# Tuning a minibinder against phosphoribosylformylglycinamidine cyclo-ligase

The target is phosphoribosylformylglycinamidine cyclo-ligase, an enzyme of purine biosynthesis, and the sequence used here may cover only part of it. The site combines a largely hydrophobic strand, its flanking loops and a neighboring helical surface. A 78-residue minibinder pairs its own strands with that strand and lays a helix against the helical surface.

Target sequence: FVSRIKSLVASTYTKGVVNDIGGFGGLFKPSMAMVNEPVLVASTDGVGTKLKLAFMFDRHDTVGIDLVAMSVNDIIVQGAKPLFFLDYFATGKLDIDKAEAVIRGIVEGCKDAQCALIGGETAEMPDFYADGEYDLSGVCVGMVDNDKVVDGSSIGVGDLIIGLASSGVHSNG

Starting binder: RTFVEDLLELARERGFEVDVYDPEDDDVDDIIDSGRYDLVVAVNPETGKVRILGVADSGDQRPVAKFWNVVEDVAASQ

Every structure and binding outcome here comes from computation, with nothing measured. Each trial mutates the running best, initially the starting binder, and is compared with it.

## Around the target's strand

The first trial changes arginine 51 to serine, in the binder's third strand, and lysine 66 to histidine, in its third helix. What the pair does, basically, is leave predicted binding as it was. Arg51 packs against target Ser153 and forms a salt bridge with Asp159, whereas serine only grazes Val150. His66 retains little of the lysine's contact with target Asp112. Neither long, positive side chain appears essential, and the running best stays.

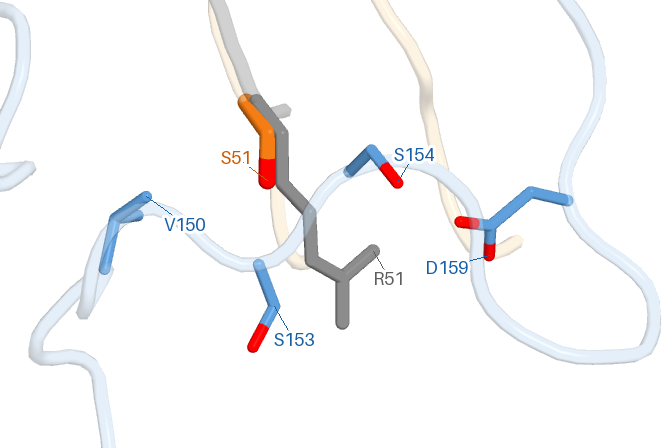
Arginine 51 to serine near target Val150, Ser153 and Asp159, with the old side chain gray, the new one orange and target residues blue. Each close-up shows one of several predicted models, with close polar atoms joined by dashes; the text goes by what most predictions agree on, which may be fewer bonds.

According to the structural model, glutamate 17 to serine, in the first strand, leaves binding about the same. Serine keeps the backbone hydrogen bond with target Ala165 but loses the glutamate's packing against it, which seems to matter little in this design. The mutation is not kept.

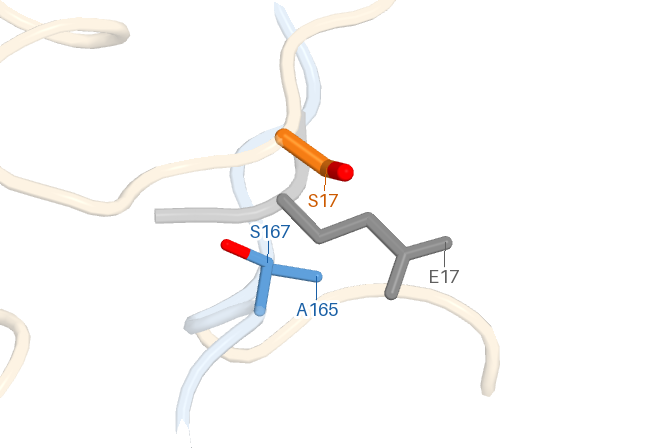
Glutamate 17 to serine, with target Ala165 and Ser167.

Consider valine 28 to isoleucine, in the second helix. Predicted affinity is neither raised nor lowered appreciably. Both side chains rest on target Ile155 and Ile161, so the extra carbon finds no new partner. Val28 stays.

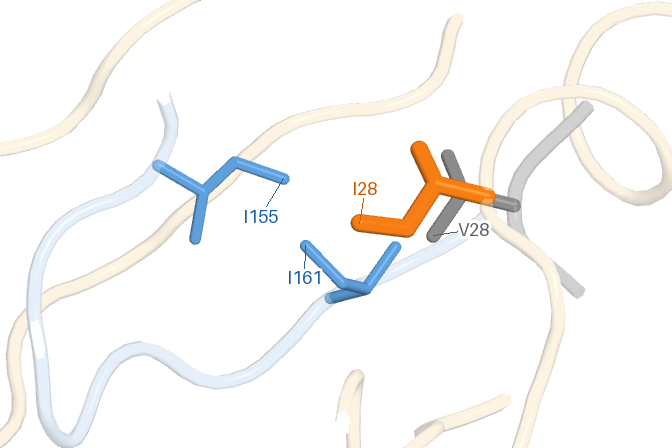
Valine 28 to isoleucine, with target Ile155 and Ile161.

For leucine 39 to phenylalanine, in the second strand, the computed call is improved binding. Both residues make a backbone hydrogen bond with target Leu164 and pack against it, and the broader ring may cover this hydrophobic surface better. Elsewhere, binder Lys49 gains a hydrogen bond to the backbone of target Val149 and a contact with Val150. This variant becomes the running best.

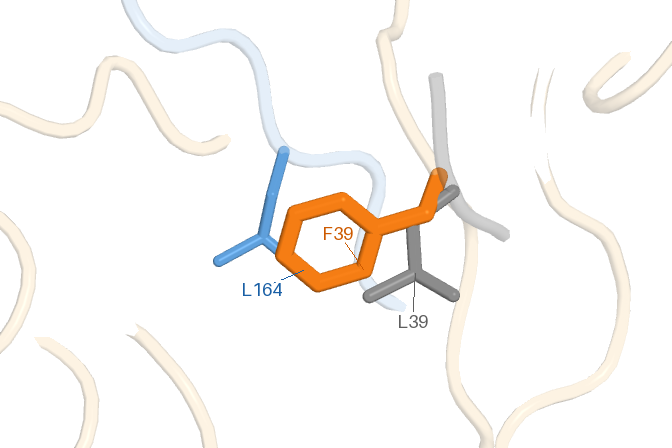
Leucine 39 to phenylalanine, with target Leu164.

It seems from the prediction that a variant combining isoleucine 31 to phenylalanine and valine 43 to isoleucine binds far less strongly than the running best. Ile31, in the second helix, packs on target Ile161, while Val43, in the second strand, pairs with the backbone of Leu160 and touches Ile162. The variant cannot be placed reliably on the target. Added bulk may crowd the strand pairing, but neither mutation can be blamed alone, and both are dropped.

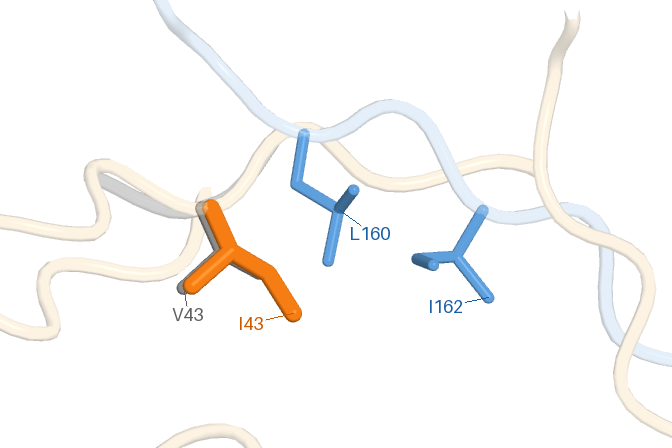
Valine 43 to isoleucine, with target Leu160 and Ile162.

## The binder's third strand and third helix

What glycine 54 to tyrosine does is reduce predicted binding. Neither residue at this third-strand position holds a steady contact with the target, although binder Val4 loses its packing on target Leu160. The local contacts offer no explanation; perhaps the ring disturbs the binder's own fold. Gly54 stays.

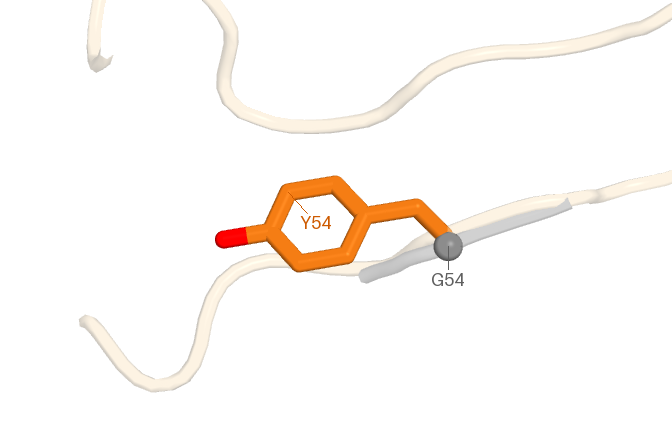
Glycine 54 to tyrosine, with no target residue near enough to be drawn.

According to the model, glutamine 61 to leucine, in the third helix, greatly decreases binding. The glutamine hydrogen-bonds to target Asn73, while leucine can only pack against Asn73 and Ala69. Binder Val18 also loses contact with target Ile162, and a salt bridge gained between binder Glu72 and target Lys81 does not compensate. Covering a polar amide without offering it a partner is a likely cost, and Gln61 stays.

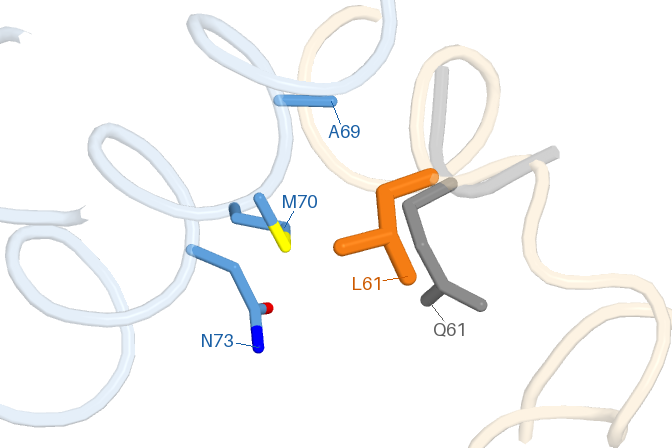
Glutamine 61 to leucine, with target Ala69, Met70 and Asn73.

Consider asparagine 69 to methionine, further along that helix. Predicted affinity falls sharply. Methionine still touches target Gln114 but cannot replace the asparagine's hydrogen bond to the backbone of Asp112, and binder Lys49 loses its hold on target Val149 and Val150. This position too seems to need a polar side chain, so the mutation is dropped.

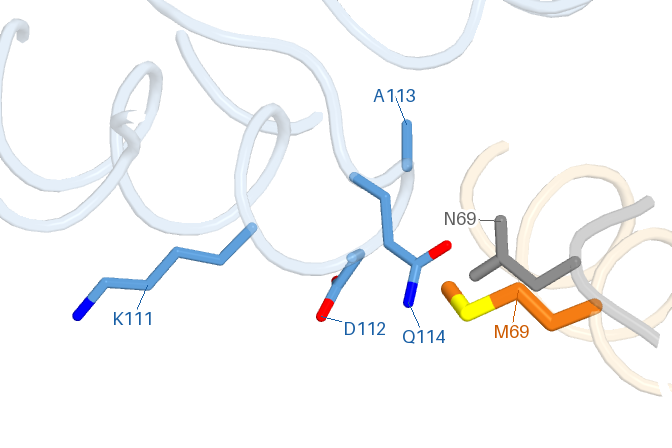
Asparagine 69 to methionine, with target Asp112, Ala113 and Gln114.

For valine 50 to arginine, in the third strand, the computed call is much weaker binding. Val50 only brushes target Val150, yet the arginine variant has no dependable position on the target. Losing so faint a contact hardly explains this, though a long, charged side chain may fit poorly within the binder. Val50 stays.

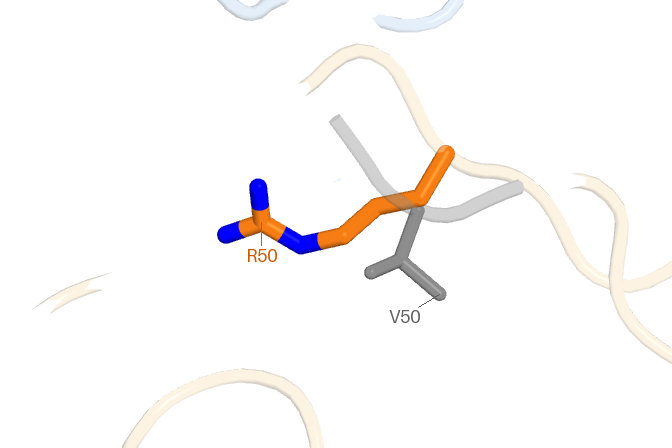
Valine 50 to arginine, with no target residue close enough to appear.

## Across the binder's sheet

It seems that a variant with valine 41 to isoleucine and valine 55 to isoleucine binds more strongly, as modelled, than the running best. In the second strand, Ile41 keeps the backbone hydrogen bond and packing with target Ile162 but gives up contact with Leu164. In the third, Val55 has no steady target contact, whereas Ile55 reaches target Asn73 and Val77. Nearby, binder Arg36 gains a backbone hydrogen bond with target Ser166 and binder Tyr37 packs on Ala165, while a few other contacts fade. The longer reach of Ile55 is a plausible benefit, but the credit belongs to the pair, and both are carried forward.

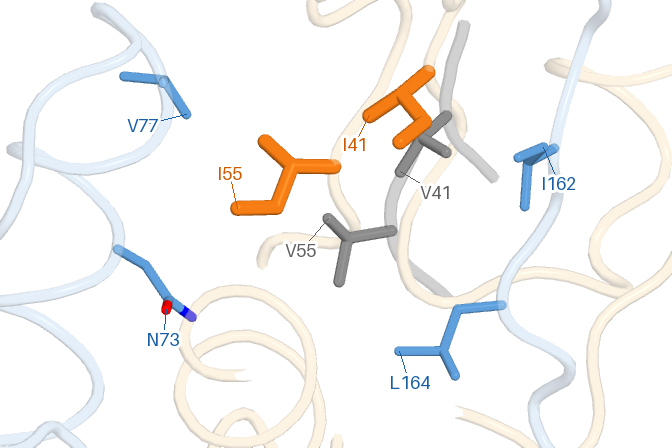
Valine 41 to isoleucine and valine 55 to isoleucine, with target Asn73, Val77, Ile162 and Leu164.

What glutamate 17 to serine does in this running best is sharply reduce predicted binding. Serine again loses the packing on target Ala165, although it keeps the backbone pairing and adds a hydrogen bond to that residue's backbone. Binder Gly15 now pairs with target Ser167, while binder Arg36, Tyr37 and Asp38 lose the contacts with Ala165 and Ser166 that they have just gained. Because the same mutation is neutral earlier, its cost probably depends on how this end of the interface is arranged. Glu17 stays.

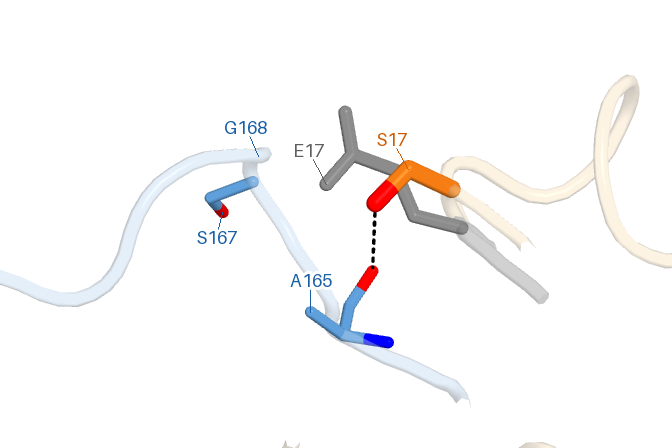
Glutamate 17 to serine, with target Ala165, Ser167 and Gly168.

According to the structural model, leucine 8 to valine together with phenylalanine 39 to valine greatly decreases binding. Position 8, in the first helix, only skims target Ile162 either way. Phe39 by now spans target Ile76 and Leu164, but valine reaches only Leu164, and binder Val18 loses its packing on target Ile162 and Leu164. A loosened hydrophobic cluster would fit the earlier advantage of phenylalanine over leucine, although Val8 may contribute. Neither is kept.

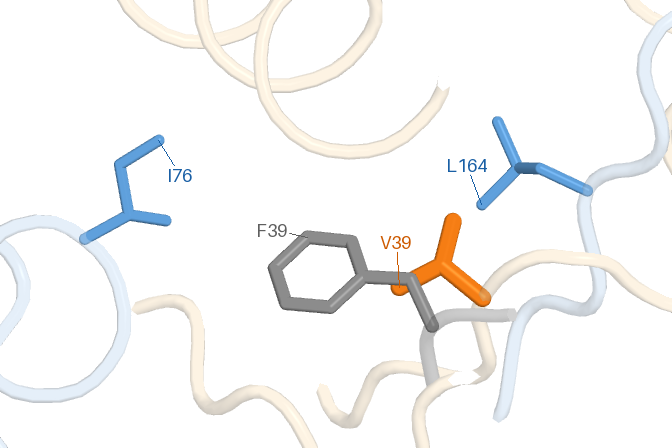
Phenylalanine 39 to valine, with target Ile76 and Leu164.

Consider aspartate 38 to methionine, in the second strand. Predicted affinity stays about level. Methionine keeps the backbone pairing with target Leu164 and adds packing against it. The aspartate's side-chain hydrogen bond to target Ser166 gives way to one from the binder's backbone, so the negative charge appears dispensable. The running best is unchanged.

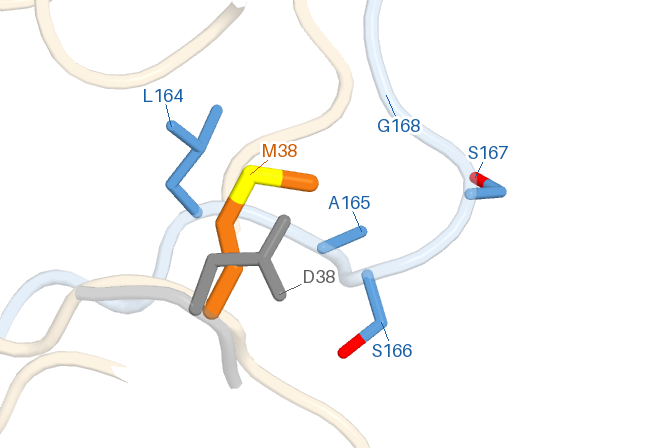
Aspartate 38 to methionine, with target Leu164, Ala165 and Ser166.

For aspartate 38 to tyrosine, the computed call is much weaker binding. The ring packs on target Leu164, Ala165 and Ser166 and the backbone pairing survives, but no hydrogen bond to Ser166 remains. Binder Arg51 also loses its bond to target Ser153. Since methionine is tolerated, the trouble may be a rigid, bulky ring that prevents bonding to Ser166 by either route. Asp38 stays.

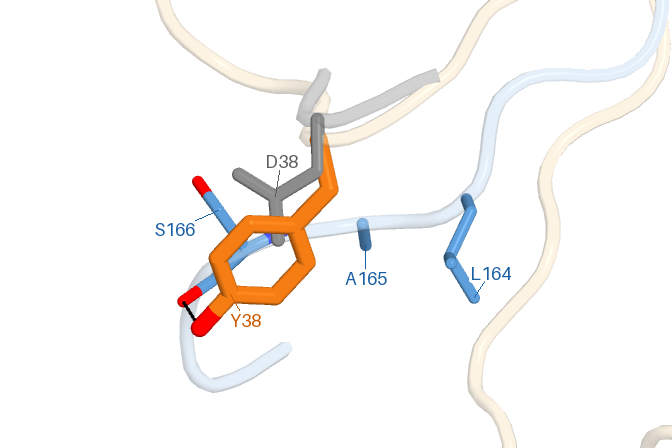
Aspartate 38 to tyrosine, with target Leu164, Ala165 and Ser166.

It seems that the isoleucine 52 to proline variant, altered in the third strand, binds more strongly in the prediction than the running best. Proline keeps the isoleucine's contacts with target Val77 and Val150 and adds Gly79. Binder Asn44 gains a hydrogen bond to the backbone of target Val157, while binder Arg51 loses one to the backbone of Ser154. Proline often disrupts strands, but here its compact ring may fit closely and steady the backbone. The mutation is kept.

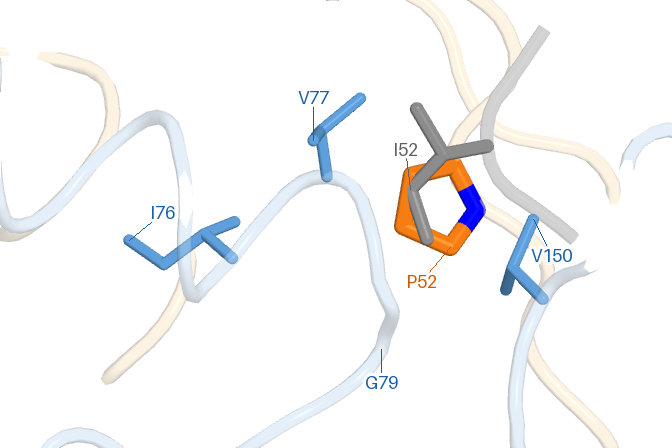
Isoleucine 52 to proline, with target Ile76, Val77, Gly79 and Val150.

## The interface as a whole

The best design overall carries Phe39, Ile41, Pro52 and Ile55. It is predicted to bind far better than the starting binder, with a confidently modelled interface.

Final binder: RTFVEDLLELARERGFEVDVYDPEDDDVDDIIDSGRYDFVIAVNPETGKVRPLGIADSGDQRPVAKFWNVVEDVAASQ

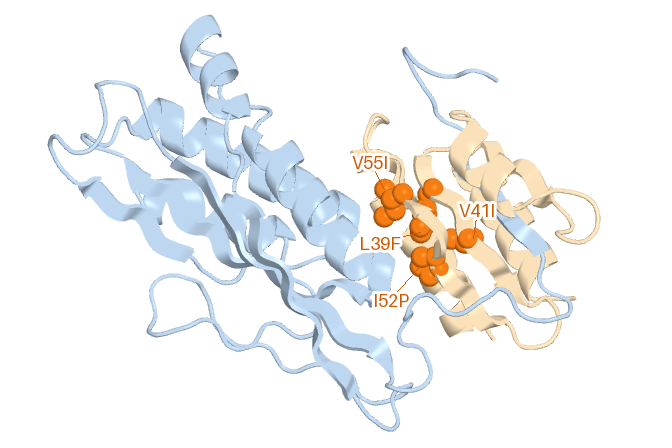
The final complex, with the target pale blue, the binder pale orange and the side chains that differ from the start as orange spheres.

The predictions favor a binder that pairs its backbone with target Leu160 to Ser166, through binder positions 17, 19 and 21 on one side and 36, 38, 41 and 43 on the other. Over the hydrophobic surface they favor an aromatic ring at binder position 39, proline at 52, and isoleucines at 41 and 55, tested only as a pair. Against the target's helical surface they favor hydrogen-bonding amides, with binder Gln61 facing Asn73 and binder Asn69 facing the backbone of Asp112.

Binder positions 28, 51 and 66 tolerate the changes tried, and 38 accepts aspartate or methionine. The predictions argue against the hydrophobic replacements at 61 and 69, tyrosine at 38 or 54, arginine at 50, enlarging 31 and 43 together, and shrinking 8 and 39 together. They also favor keeping Glu17, where a serine that is harmless in one design is costly in another.